Designing a nanobody against a HicB family antitoxin

The target was a type II toxin-antitoxin system HicB family antitoxin from Actinomycetes, possibly a single domain of it.

Target sequence: MVVGRPTYTALASRDGRWWLIRVPGLGHNPEDGIYTQARKRADIEPMARELIALCLEVAMDSFDVQVELPGRS

Starting nanobody, numbered sequentially along the chain: QVQLVESGGGLVQAGGSLRLSCAVSGRTFLAMDVGWFRQAPGKEREFVATIYVSIGKTLYADSVKGRFTISRDTAKNMVFLQMNSLKIEDTALYYCAVFEGGALSLSSDPSDYDYWGQGTQVTVSS

The two are predicted to dock like this:
């Protein structure tokens, strides 16, 4: 049986001078999620990827990250 | 702007225990590193312990490993330092500090920390 490559959602929102980044469903309390932040929008995905890899203790290239921003349509 | 308020310091006999608390205000607590540092009279400020709040990953100075435990309560925006088996050489003014940028690799360097509390005194007597 083959389990597909996981995809994690990174929710990013502007909070002052930071993009606050939350990955839900991870961490010791999954209801909280895990957090980091970035100064630039272009840094959101790299920071989220590093956060997830650190939390799960997995290779940076073993999963996909989908960044979601507020108010897009 | 982040504000820090330490509490829990006091006088304690060697071998005893004390728990320090740090209340952290700020919109991004979960994305922060929160650390404890200490300074004895005539000495440089020394790293004690730090925690990356959302993951709970910790780093300790060698001098306190096995005796001190850093923890957090994310619902209350608080970080704690449980100090057991206290020694006279643990006597110092203890500060909590925040690295707002949130290093994913934890930092023991006080120059990385952006905001500092006023400190709480811990005095260990024989």
């Amino acid at each position: 049986m083959v389990v597909g490559r996981p995809t994690y959602t990174a929710l990013a929102s502007r909070d002052g001078r930071w993009w606050l980044i939350r990955v839900p469903g991870l961490g010791h309390n999954p209801e909280d999620g895990i957090y980091t932040q970035a100064r630039k929008r272009a840094d959101i995905e790299p920071m989220a990827r590093e956060l997830i890899a650190l939390c799960l203790e997995v290779a940076m290239d073993s999963f996909d990250v989908q960044v979601e921003l507020p108010g897009r349509s | 702007q982040v504000q820090l308020v330490e509490s829990g310091g006091g006088l304690v006999q060697a071998g005893g225990s004390l728990r320090l608390s740090c209340a952290v205000s700020g919109r991004t607590f979960l994305a922060m590193d929160v650390g404890w540092f200490r300074q004895a009279p005539g000495k440089e400020r020394e790293f004690v312990a730090t925690i990356y709040v959302s993951i709970g990953k910790t780093l300790y100075a060698d001098s306190v490993k096995g005796r001190f435990t850093i923890s957090r309560d994310t619902a209350k925006n608080m970080v704690f330092l449980q100090m057991n088996s206290l020694k006279i050489e643990d006597t110092a003014l203890y500060y909590c500090a925040v690295f707002e940028g949130g290093a994913l690799s934890l930092s023991s360097d006080p120059s990385d920390y952006d905001y500092w509390g006023q400190g709480t005194q811990v005095t260990v007597s024989s």

All structures and binding effects described here were computed, not measured.

The first variant changed the binder's Leu104 to Tyr, in CDR3, and was predicted to be a loss for binding. Leucine had rested against the target's helical residues Met47, Glu50 and Leu51. Tyrosine gave these up and lay against the target's Leu54 instead, suggesting that its long, flat ring fitted the patch less well than a branched aliphatic side chain. The starting sequence remained the working design.

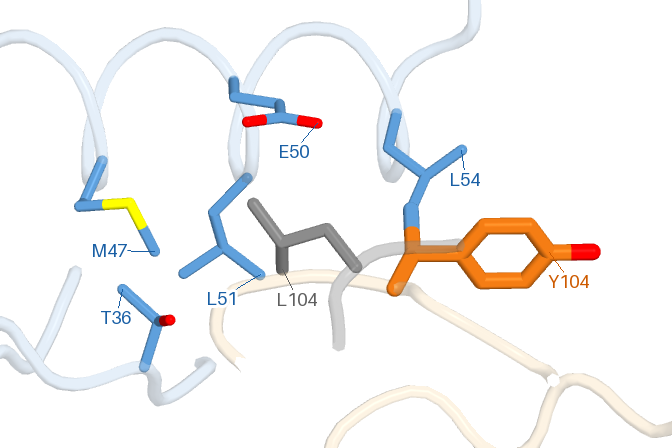
Leu104 to Tyr near the target's Met47, Glu50, Leu51 and Leu54, with the old side chain in gray, the new one in orange and target residues in blue. Dashes in these pictures mark polar contacts in a single prediction; the discussion ignores those that don't recur across predictions.

The predicted effect of Ser54 to Trp, in the binder's CDR2, was strongly negative. Serine had touched the target's Ile34 and Tyr35 and formed a hydrogen bond to the Tyr35 backbone. With tryptophan, no reliable binding arrangement emerged. The loss of the hydroxyl, the added bulk beside the target strand, or both could have been responsible. Serine was kept.

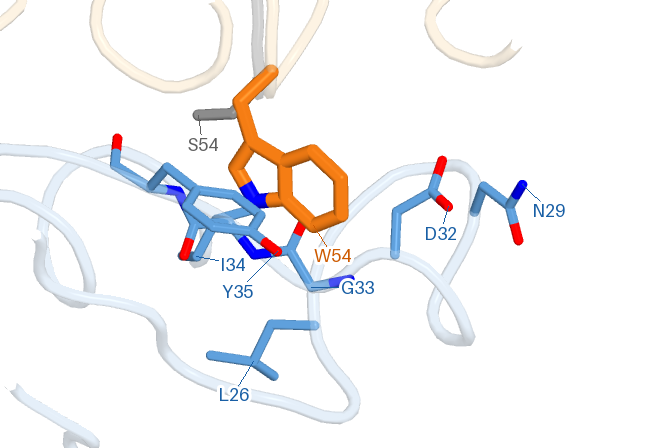
Ser54 to Trp, overlaid on the earlier design's pose, near the target's Asp32, Gly33, Ile34 and Tyr35.

A variant combining Ala31 to Val in CDR1 with Glu100 to Leu and Tyr115 to Phe in CDR3 was expected, all told, to bind about as well as the working design. Valine kept alanine's contacts with the target's Tyr35, Thr36 and Gln37. Leu100 preserved a backbone hydrogen bond to the target's Gln37 but lost the salt bridge to Arg17, a residue that position 115 also ceased to graze. The binder's Arg27 lost its salt bridge to the target's Asp15 as well. The contacts did not explain why these losses cost so little, and the mutations were not adopted.

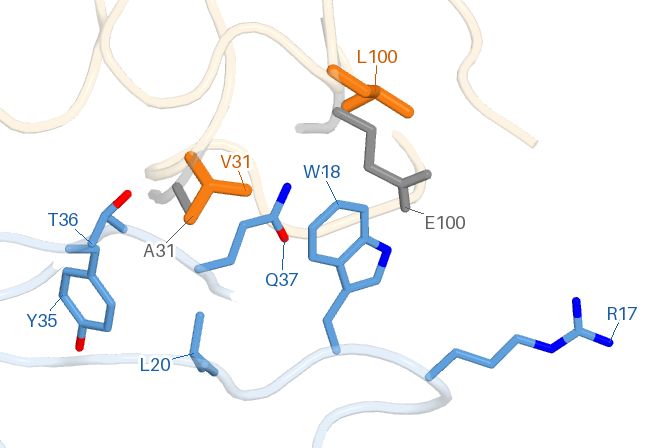
Ala31 to Val and Glu100 to Leu, with the target's Arg17, Trp18, Tyr35, Thr36 and Gln37.

Modelling Ser54 to Leu suggested much poorer binding. The complex again had no dependable structure. Leucine is smaller than tryptophan, but its side chain cannot replace serine's hydrogen bond to the target's Tyr35 backbone, and a nonpolar surface evidently did not compensate. The working design was unchanged.

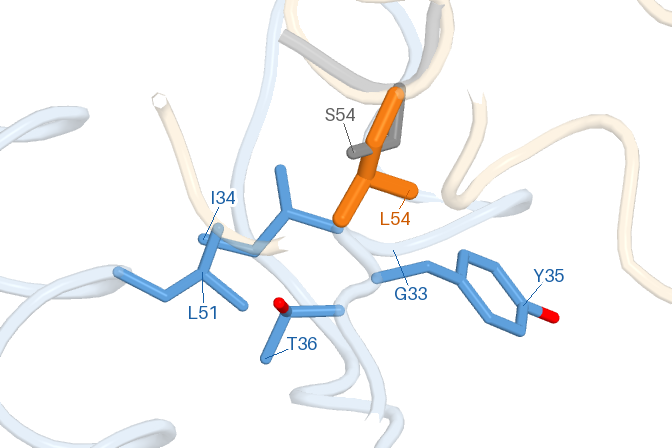
Ser54 to Leu, superimposed on the earlier design's pose, beside the target's Gly33, Ile34 and Tyr35.

With Leu30 to Ile and Ala31 to Gly in CDR1, plus Gly101 to Ala in CDR3, the complex was predicted to form less readily. Ile30 still met the target's Tyr35, and Ala101 made firmer contact with its Trp18 than glycine had. The binder's Arg27 and Glu100 also gained hydrogen bonds. Gly31, however, only brushed the target's Tyr35, Thr36 and Gln37. Removing the methyl group may have loosened the fit against this strand, although the mutations could not be judged separately. All three were discarded.

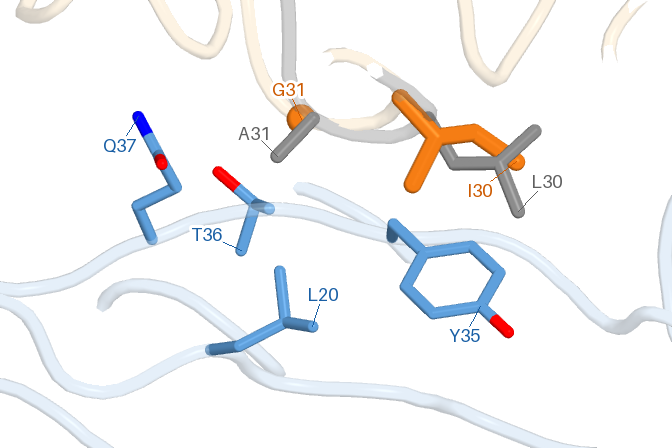
Ala31 to Gly and Leu30 to Ile, near the target's Leu20, Tyr35, Thr36 and Gln37.

For Ala31 to Gly, Ser54 to Ile and Glu100 to Pro together, the prediction was greatly weakened binding. No credible complex was obtained. The variant removed the methyl group facing the target's Thr36 and Gln37, the hydroxyl facing its Tyr35 backbone and the charge facing its Arg17. The earlier results made position 54 a suspect, but proline could also have distorted CDR3. The set was dropped.

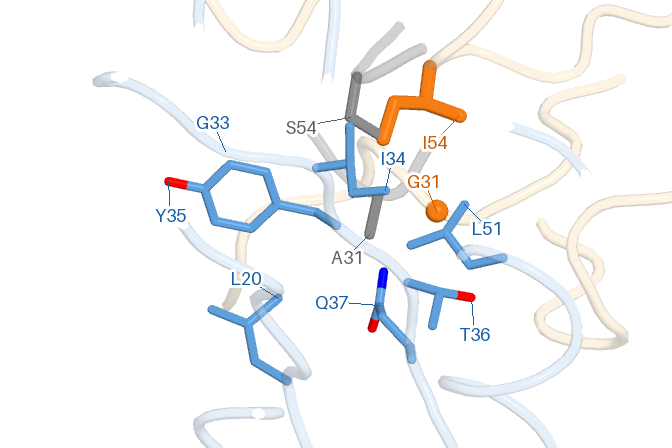
Ser54 to Ile and Ala31 to Gly, along the target's Ile34, Tyr35, Thr36 and Gln37.

The combination of Asp33 to Thr in CDR1, Ile55 to Leu in CDR2 and Ala103 to Pro in CDR3 was a predicted gain for binding. Leu55 occupied the same hydrophobic patch as isoleucine, formed by the target's Ile34, Leu51, Leu54 and Cys55. Positions 33 and 103 had no lasting target contact before or after, and the binder's Ser54 lost touch with the target's Ile34. Leucine's different branching may have fitted better, or proline may have stiffened CDR3, but the contacts did not identify a cause. This variant became the working design.

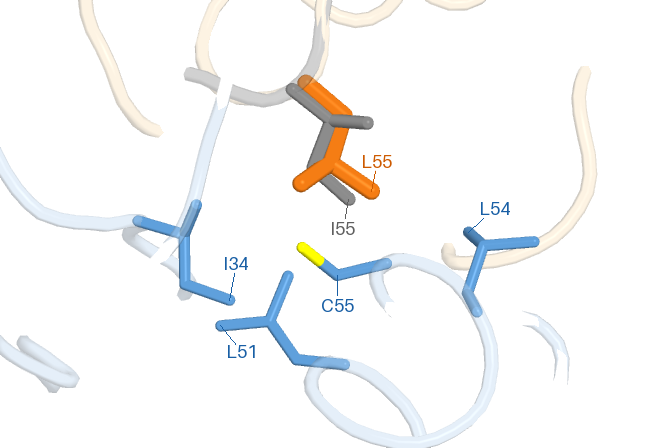
Ile55 to Leu among the target's Ile34, Leu51, Leu54 and Cys55.

The computed effect of Ser54 to Arg was strongly negative. Serine in the working design still lay against the target's Tyr35 and bonded to its backbone, whereas arginine yielded no trustworthy pose. Arginine can donate hydrogen bonds, but its donors sit at the end of a long side chain, probably poorly placed for so close a partner. Serine stayed.

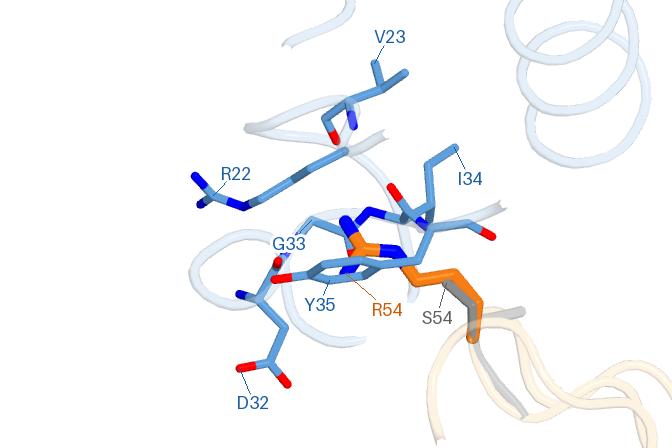
Ser54 to Arg, placed on the earlier design's pose, near the target's Arg22, Asp32, Ile34 and Tyr35.

The Ser54 to Ala variant was predicted to bind far more weakly. It too lacked a convincing bound structure and was set aside. This comparison was informative because alanine is essentially serine without the hydroxyl, so crowding could hardly be blamed. The simplest inference covering every substitution here was that the site needed a short side chain able to hydrogen bond to the target's Tyr35 backbone.

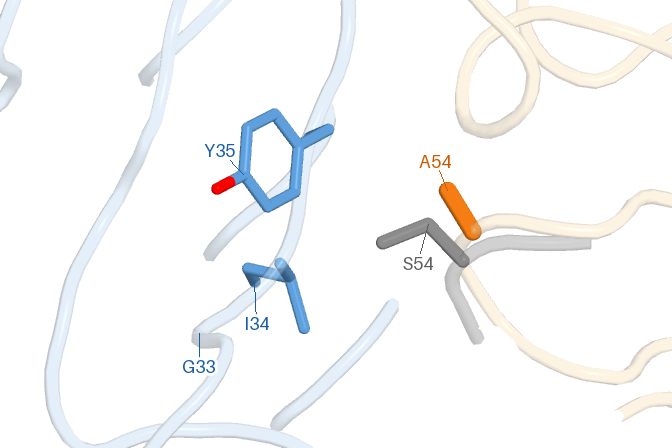
Ser54 to Ala beside the target's Gly33, Ile34 and Tyr35.

Calculations on Lys57 to Tyr, in CDR2, suggested poorer binding. The binder's lysine had leaned against the target's Leu54 while forming a salt bridge with the target's Glu57. Tyrosine replaced both interactions with a hydrogen bond to the Leu54 backbone. Lysine, with its hydrocarbon stem and charged tip, appeared better matched to neighbouring nonpolar and acidic residues, and it was retained.

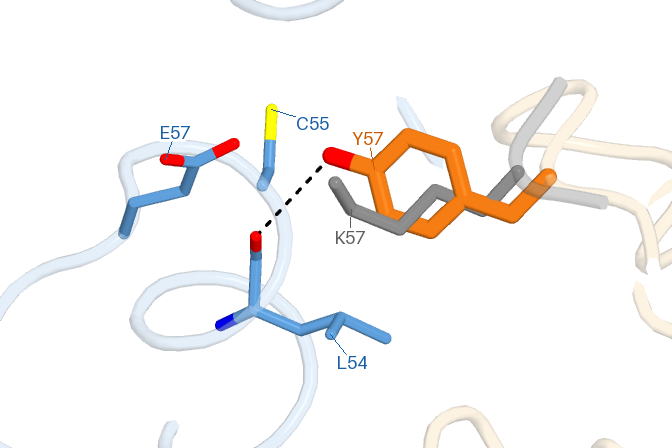
Lys57 to Tyr, with the target's Leu54, Cys55 and Glu57.

When Phe99 was changed to Lys in CDR3, the complex was expected to form more readily. Neither residue made steady contact with the target. Elsewhere, however, the binder's Leu104 gained contact with the target's Thr36 and a backbone hydrogen bond to its Glu50, while the binder's Arg27 settled against the target's Asp15. The benefit was therefore probably indirect, perhaps arising from a shift in loop conformation. Lys99 joined the working design.

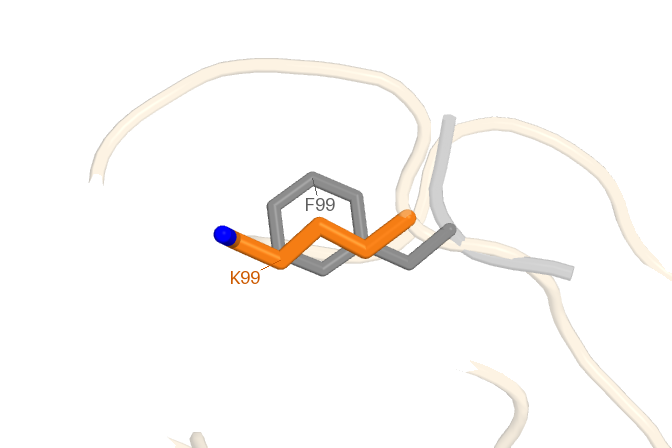
Phe99 to Lys, with no target residue near enough to be drawn.

For Tyr52 to Leu, in CDR2, the prediction was improved binding. Tyrosine had formed hydrogen bonds to the target's Thr36 and Tyr35 backbone and had touched its Leu51. Leucine merely skimmed the target's Leu54. The contacts did not account for the improvement, though they showed that a residue can make hydrogen bonds and still be replaceable. Leu52 was carried forward.

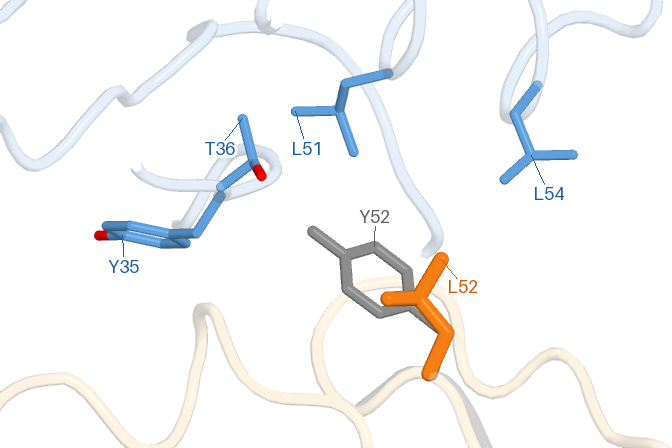
Tyr52 to Leu near the target's Tyr35, Thr36, Leu51 and Leu54.

Together, Ala31 to Gly, Leu55 to Ile and Pro103 to Ala amounted to a large predicted loss for binding. No reliable pose remained. Beforehand, Ala31 had met the target's Thr36 and Gln37, Leu55 had filled the hydrophobic patch, and Pro103 had lightly touched the target's Glu50. Two mutations restored starting residues, and Gly31 had appeared in an earlier variant that still docked, so the result may have depended on their combination or on the altered background. The working design was kept.

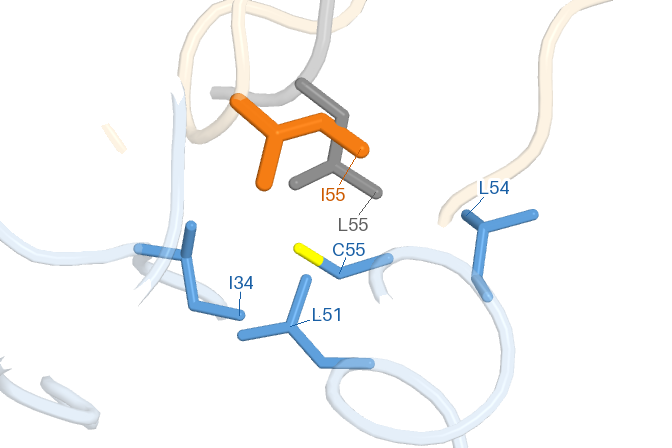
Leu55 to Ile, with the target's Ile34, Leu51, Leu54 and Cys55.

The modelled effect of Ala31 to Gln was strongly negative. Alanine had sat against the target's Thr36 and Gln37, but glutamine gave no well-defined complex and was rejected. Since valine had preserved the contacts here and glycine had loosened them, the site seemed to suit a small nonpolar side chain, with glutamine probably too long or too polar.

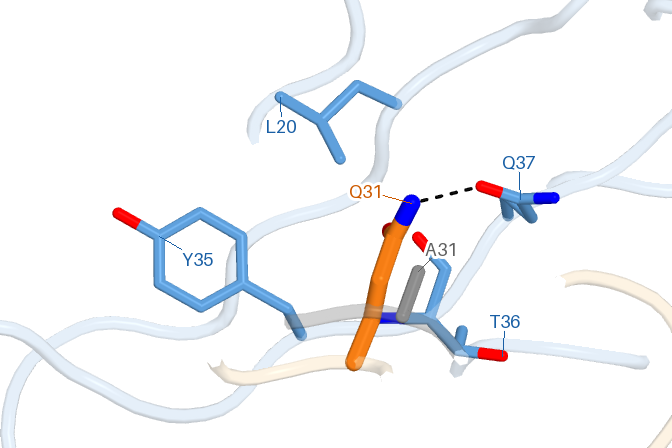
Ala31 to Gln beside the target's Leu20, Tyr35, Thr36 and Gln37.

A CDR3 variant carrying Glu100 to Lys, Pro103 to Ser and Leu104 to Tyr was predicted, overall, to bind far more weakly. Lys100 touched the target's Trp18 and Gln37 but lost the hydrogen bonds to both, along with the salt bridge to Arg17, whose positive charge it might have repelled. Ser103 grazed the target's Met47 in place of Glu50. Tyr104 touched only Glu50, abandoning Thr36, Met47 and Leu51. New contacts from the binder's Ser105 and Asp114 apparently did not compensate. No single mutation could be blamed, and none was kept.

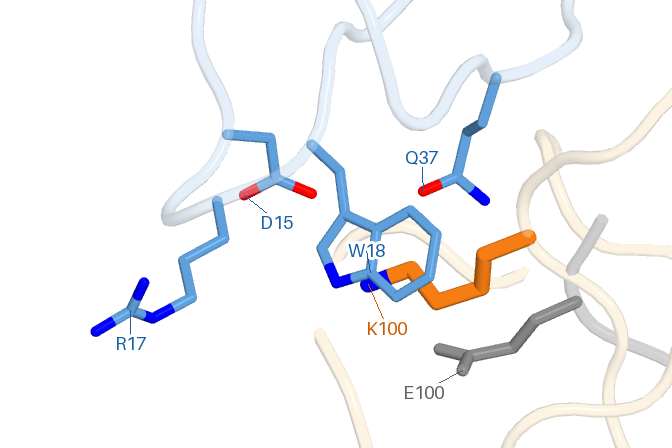
Glu100 to Lys near the target's Asp15, Arg17, Trp18 and Gln37.

Modelling Glu100 to Leu alone suggested poorer binding. Leucine lay against the target's Trp18 and Gln37 and kept the backbone hydrogen bond to Gln37, but it lost the Arg17 salt bridge and the Trp18 hydrogen bond. The carboxylate thus appeared useful in this design. The same mutation had belonged to a neutral combination earlier, when its cost may have been masked by the other mutations or been smaller because the Trp18 bond was absent. Glutamate was retained.

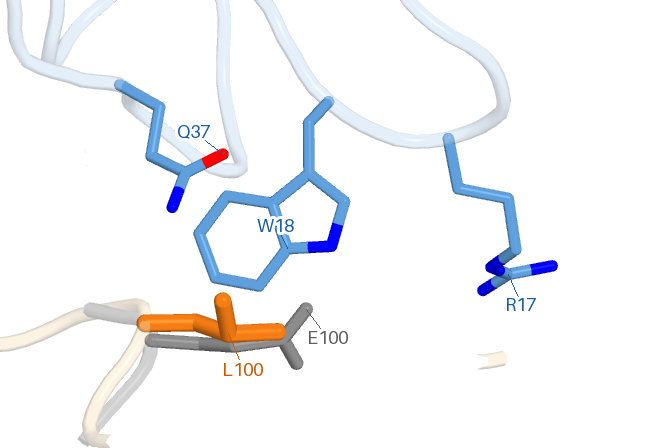
Glu100 to Leu, with the target's Arg17, Trp18 and Gln37.

The best design overall carried Asp33 to Thr, Tyr52 to Leu, Ile55 to Leu, Phe99 to Lys and Ala103 to Pro. It had a confidently modelled interface and was predicted to bind far better than the starting nanobody.

Final sequence: QVQLVESGGGLVQAGGSLRLSCAVSGRTFLAMTVGWFRQAPGKEREFVATILVSLGKTLYADSVKGRFTISRDTAKNMVFLQMNSLKIEDTALYYCAVKEGGPLSLSSDPSDYDYWGQGTQVTVSS

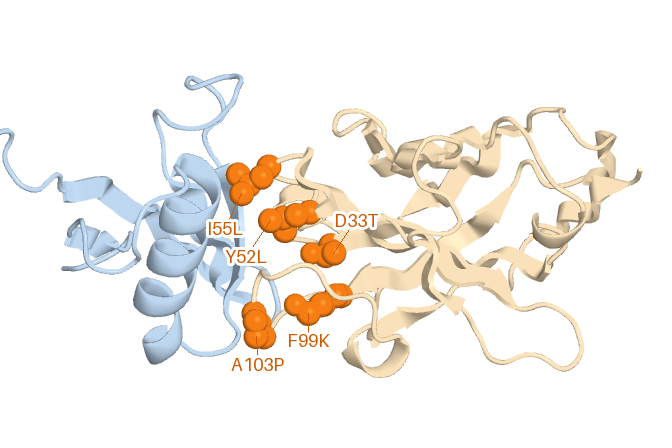
The final complex, with the target in pale blue, the binder in pale orange and side chains that differ from the start as orange spheres.

Along the target's strand from Ile34 to Gln37, the predictions favored small, closely fitted binder residues: serine at 54 to bond to the Tyr35 backbone, and alanine at 31 against Thr36 and Gln37. On the target's helix they favored aliphatic side chains, with Leu55 reaching Leu51, Leu54 and Cys55, and Leu104 reaching Met47, Glu50 and Leu51. They also favored complementary charges, pairing the binder's Lys57 with the target's Glu57 and the binder's Glu100 with Arg17. The binder's Arg27 paired with the target's Asp15, though it was never mutated. Leu52 and Lys99 were preferred despite little or no direct contact, and Thr33 and Pro103 were supported only as a group with Leu55.

The predictions argued against replacing Ser54, placing glutamine at 31, putting tyrosine at 57 or 104, and removing the acid at 100. Glycine at 31 was also suspect, although it was tested only in combinations.